An aspartate juts from a helix of our target, a tyrosine-specific protein phosphatase domain-containing protein from Alkalispirochaeta, placing a negative charge one turn from a tryptophan and a leucine.

Target sequence: MRNWNNKLFMDAMPGRYSPLDRWIAEIAENQIDIVVCLASDGEIRKKSPAYAALREKKQILTDQMRLPVGDRGVVLKELPIQDFAAPAADETDQFWLLATELARRIDEGFRVFIHCAAGIGRTGLLAVAVLMMTGMGRKEALEEISRAGSGPETSEQKSLLEAGSTL

Starting minibinder: MEEIIDEFLEILSKAKKDKRYRYEIFKLYLIFRIIKKNRKKISDPDFEELLKAAKAIIDAFKDGKPDAEKFKEALKLAKKILEKLEKK

That aspartate is Asp93, and the binder's second helix runs across it. The binder has 88 residues, and every residue numbered 90 or above belongs to the target. All structures and outcomes here are computed rather than measured, with each effect judged by comparing predicted interfaces. Each round alters the current lead, the best design so far.

## Round 1

What happens with lysine in place of Arg22 and methionine in place of Lys27?

Result: The pair is expected to help, and both changes enter the current lead. Lys27 forms a salt bridge with the target's Glu101 but sits near the positive Arg104. Methionine keeps the contacts with Leu97 and Thr100 and lies against both charged residues, plausibly easing repulsion, while the binder's Lys79 takes up the bridge and the proximity to Arg104. Position 22 moves its hydrogen bond from the backbone of Met133 to that of Thr134 and gains a salt bridge to Asp107. Either change could be responsible.

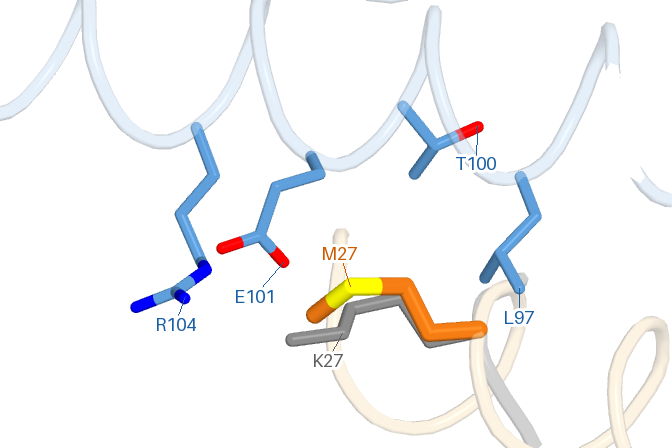
Methionine in place of Lys27, with the old side chain gray, the new one orange, and target residues Leu97, Thr100, Glu101 and Arg104 blue. Here and below, any dashes link polar atoms that lie close in one sampled model; a bond that most other predictions lack is treated as absent in the text.

## Round 2

What about glutamate in place of Tyr23 and tyrosine in place of Met27?

Result: This variant is predicted to bind far worse. In the current lead, Tyr23 rests on the target's Ala103, Arg104 and Asp107 and hydrogen-bonds to the last. Glutamate might repel Asp107, and a ring might crowd methionine's place, but the variant cannot be positioned reliably, so both ideas are guesses.

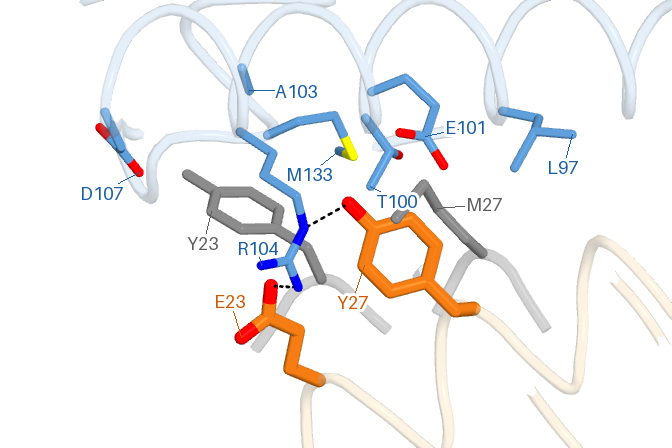
Glutamate in place of Tyr23 and tyrosine in place of Met27, with target residues including Leu97, Arg104 and Asp107.

## Round 3

How does the binder fare with histidine in place of Phe26 and serine in place of Leu30?

Result: Predicted binding is about the same, and the current lead stays. Histidine touches the target's Thr100, Met133 and Leu167, just as phenylalanine does. The small serine keeps Leu97 but loses Asp93 and Trp96, and Lys79 loses its salt bridge. The contacts do not explain why these losses cost so little.

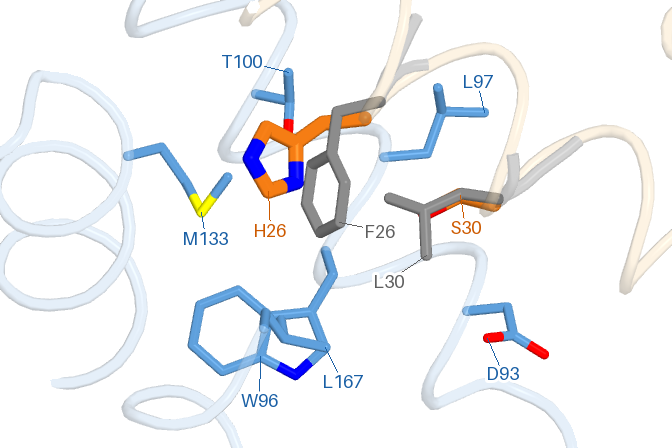
Histidine in place of Phe26 and serine in place of Leu30, near the target's Trp96, Leu97, Met133 and Leu167.

## Round 4

What would you expect from lysine in place of Ile31 and leucine in place of Ile34?

Result: The changes are computed to be strongly unfavorable. Position 31 still meets the target's Leu97, and position 34 still meets Asp93 and Gln94, but Leu30 slips off Asp93 and Lys79 leaves Glu101 and Arg104. A charge beside the nonpolar Leu97, or different branching at 34, may shift how the helix sits.

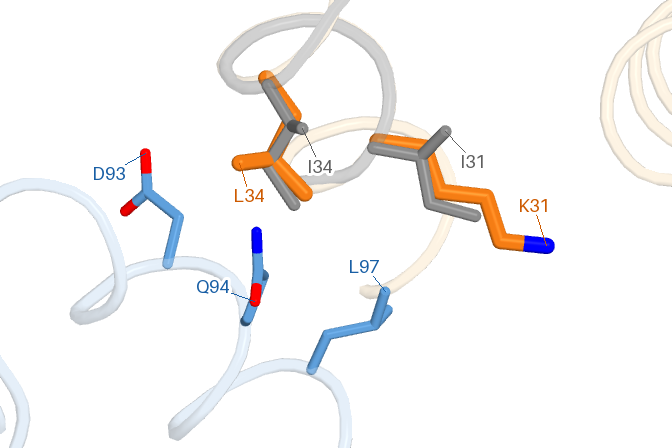
Lysine in place of Ile31 and leucine in place of Ile34, beside the target's Asp93, Gln94 and Leu97.

## Round 5

And tyrosine in place of Arg33, with phenylalanine in place of Lys79?

Result: Together they are expected to hurt badly. Arg33 lies against the target's Asp93 and pairs with its charge, whereas tyrosine only grazes it. On the binder's fourth helix, phenylalanine trades the Glu101 bridge for contact with Leu97. Lys22 also loses Asp107, and Leu30 loses Asp93. The combined loss of charge pairs is a plausible cause.

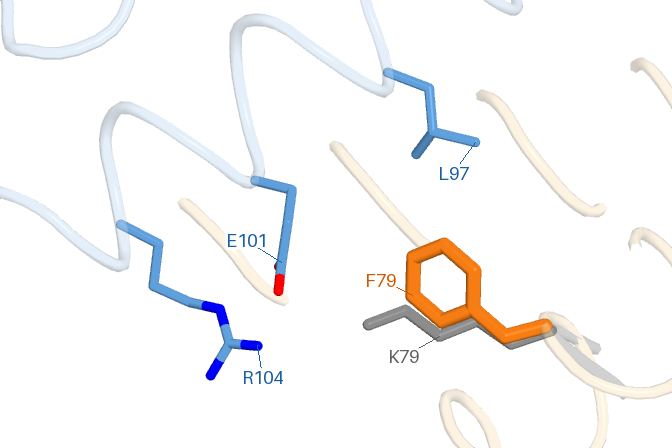
Phenylalanine in place of Lys79, with the target's Leu97, Glu101 and Arg104.

## Round 6

What follows from valine in place of Leu30 and lysine in place of Ile34?

Result: Much worse binding is predicted. Valine falls short of the target's Trp96, and lysine gives up isoleucine's fit against Asp93 and Gln94, merely brushing Asp90 and Asp93. Arg33 lets go of Asp93, and Lys22 loses its bridge. Since serine also loses Trp96 in round 3 without evident cost, suspicion leans toward position 34, though neither change is tested alone.

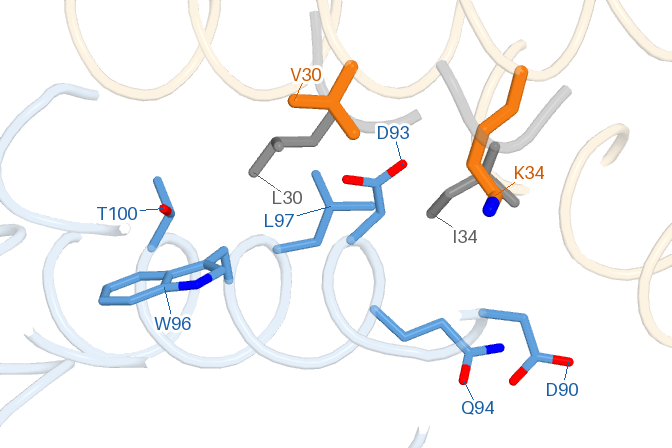
Valine in place of Leu30 and lysine in place of Ile34, near the target's Asp90, Asp93, Gln94 and Trp96.

## Round 7

How about valine in place of Ile34 and isoleucine in place of Leu82?

Result: The pair is computed to be unfavorable. Valine still meets the target's Asp93 and Gln94, though with one carbon fewer, and position 82 loses its faint touch on Leu97. Thinner packing may be the reason, but the contacts differ too little to say.

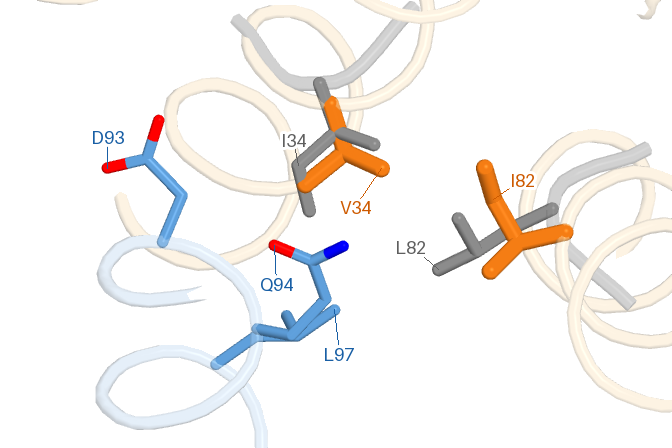
Valine in place of Ile34 and isoleucine in place of Leu82, with the target's Asp93, Gln94 and Leu97.

## Round 8

What do phenylalanine in place of Leu30 and leucine in place of Glu86 do?

Result: The design is predicted to bind better and becomes the current lead. Phenylalanine keeps the target's Asp93, Trp96 and Leu97 and also reaches Leu167. Leu86 settles against Gln94, which glutamate hardly reaches. Added nonpolar contact from either or both presumably outweighs the loss of Lys22's bridge to Asp107.

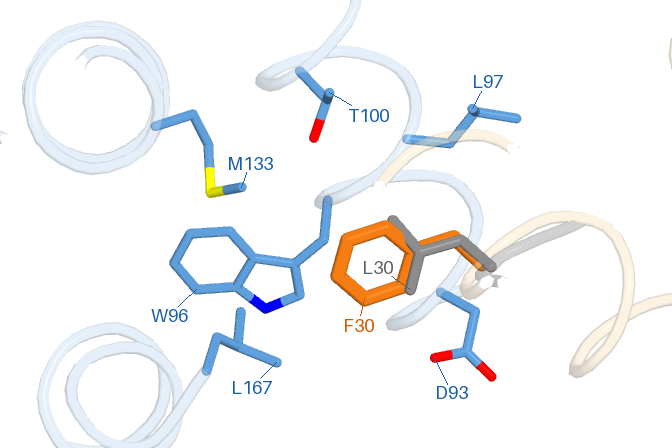
Phenylalanine in place of Leu30, among target residues including Asp93, Trp96, Leu97 and Leu167.

## Round 9

Where do glutamine in place of Glu24 and arginine in place of Lys37 take us?

Result: They are expected to make little difference, and neither is kept. Position 24 has no lasting target contact either way, and arginine preserves lysine's salt bridge to Asp93. Met27 loses Arg104 and Leu86 loses Gln94, which suggests those contacts are minor.

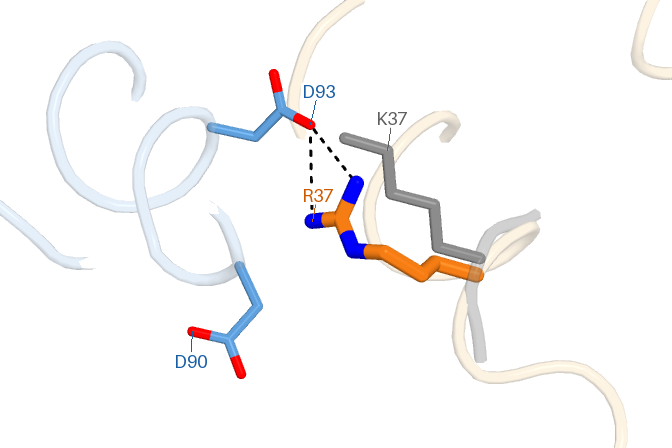
Arginine in place of Lys37, near the target's Asp90 and Asp93.

## Round 10

What is your guess for lysine in place of Arg33 and valine in place of Ile81?

Result: These changes are expected to hurt. Lysine retains both the contact and the salt bridge with the target's Asp93, and position 81 stays off the interface, yet Met27 and Lys79 both lose Glu101. Arginine's broad charged group may suit the aspartate better, or valine may alter packing within the binder.

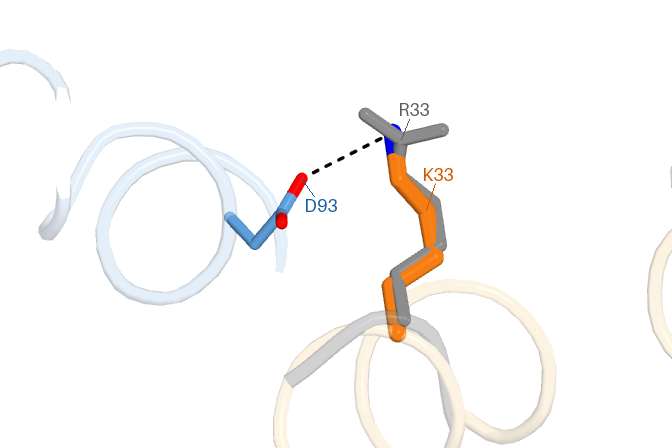
Lysine in place of Arg33, facing the target's Asp93.

## Round 11

What comes of histidine in place of Tyr23 and alanine in place of Lys79?

Result: The variant is predicted to bind worse. Histidine keeps the target's Ala103 and Arg104 and the hydrogen bond to Asp107, but its smaller ring no longer rests against that aspartate. Alanine loses the Glu101 bridge. That bridge also disappears harmlessly in round 3, hinting that the ring matters, without proving it.

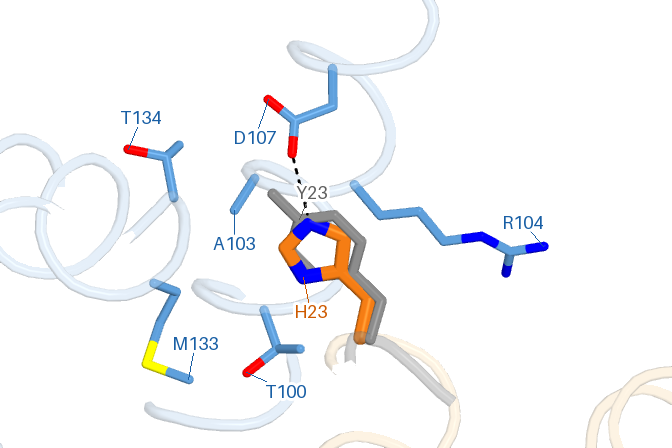
Histidine in place of Tyr23, with target residues including Ala103, Arg104 and Asp107.

## Round 12

What if arginine in place of Lys37 comes with alanine in place of Pro66?

Result: The combination is computed to be roughly neutral, so the current lead stands. Arginine again pairs with the target's Asp93, and position 66, in a binder loop, has no stable target contact before or after. Either positive side chain seems to serve at 37.

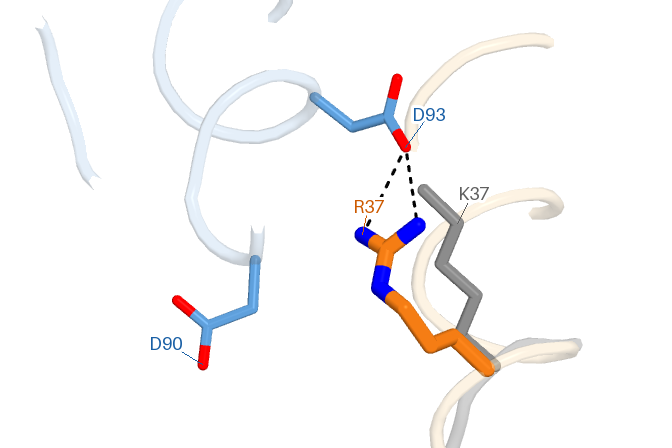
Arginine in place of Lys37, beside the target's Asp90 and Asp93.

## Round 13

And glutamine in place of Glu24, with lysine in place of Glu73?

Result: Predicted binding hardly moves, and the changes are set aside. Neither position engages the target consistently with either side chain, which probably explains why the shift in charge has so little effect.

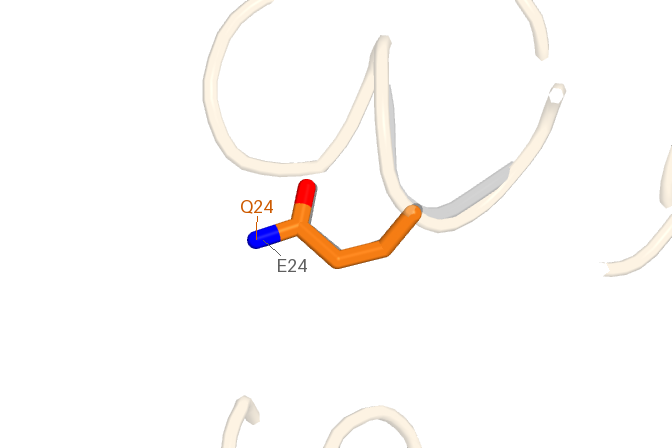
Glutamine in place of Glu24, with no target residue near enough to draw.

## Round 14

How do tyrosine in place of Phe30 and asparagine in place of Arg33 compare with the current lead?

Result: They are computed to be unfavorable. Tyrosine keeps all of phenylalanine's target neighbors, while the short, neutral asparagine loses the salt bridge and scarcely reaches Asp93. That loss is the visible suspect, although tyrosine's hydroxyl could also carry a cost in nonpolar surroundings.

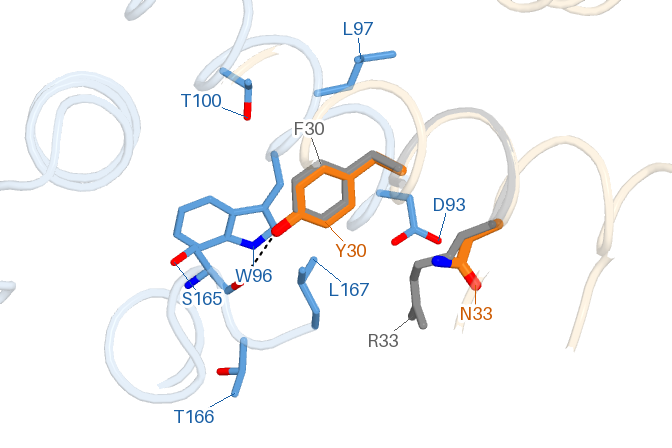
Tyrosine in place of Phe30 and asparagine in place of Arg33, near the target's Asp93, Trp96, Leu97 and Leu167.

## Round 15

What happens with asparagine in place of Tyr23 and tyrosine in place of Arg33?

Result: The pair is expected to hurt greatly. No dependable arrangement of the complex emerges, so the new contacts are unknown. Removing both the ring beside the target's Asp107 and the charge beside Asp93 may loosen both ends of the contact surface.

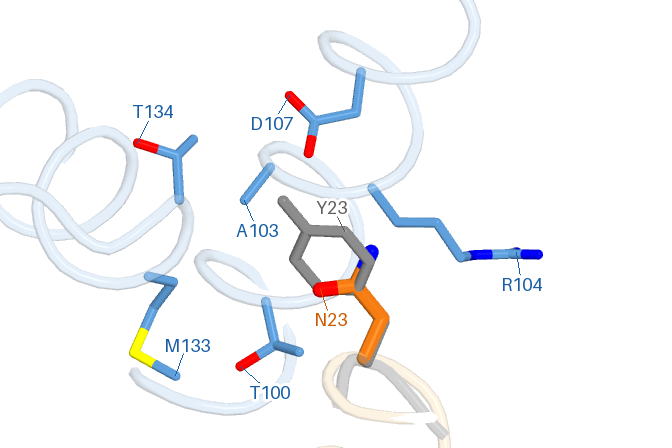
Asparagine in place of Tyr23, overlaid on the earlier design's pose, with target residues including Ala103, Arg104 and Asp107.

## What the target asks of a binder

The best design carries the changes from rounds 1 and 8 and is predicted to bind far better than the start, with a confidently modelled interface.

Final sequence: MEEIIDEFLEILSKAKKDKRYKYEIFMLYFIFRIIKKNRKKISDPDFEELLKAAKAIIDAFKDGKPDAEKFKEALKLAKKILEKLLKK

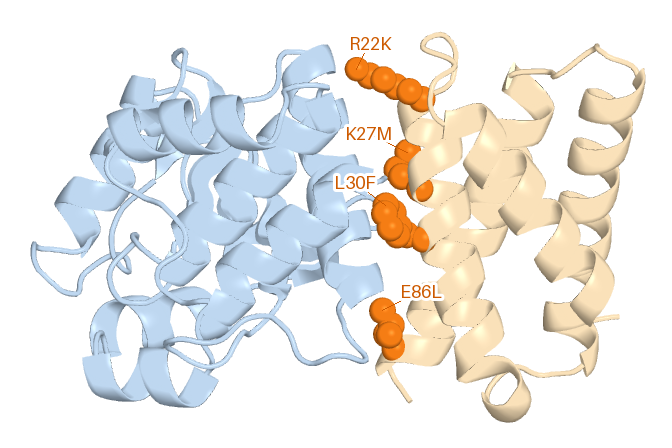
The final complex, with the target pale blue, the binder pale orange and side chains that differ from the start as orange spheres.

The predictions favor a helix with a nonpolar middle and polar contacts at its ends. At one end, Tyr23 covers the target's Ala103 and Arg104 and hydrogen-bonds to Asp107, while Lys22 bonds to the backbone of Thr134. At the other, Asp93 is best met by arginine at 33, isoleucine at 34, and either lysine or arginine at 37.

Between them, the favored binder places a ring at 26, uncharged methionine at 27, phenylalanine at 30 and isoleucine at 31 over the patch formed by Trp96, Leu97, Thr100, Met133 and Leu167. The contacts of Lys79 and Leu86 appear secondary, and positions 24, 66 and 73 tolerate the changes tried.

The predictions disfavor designs that replace Tyr23, Arg33 or Ile34, even with similar residues, or that put lysine at 31. Because every change comes with a partner, these preferences for single positions remain inferences.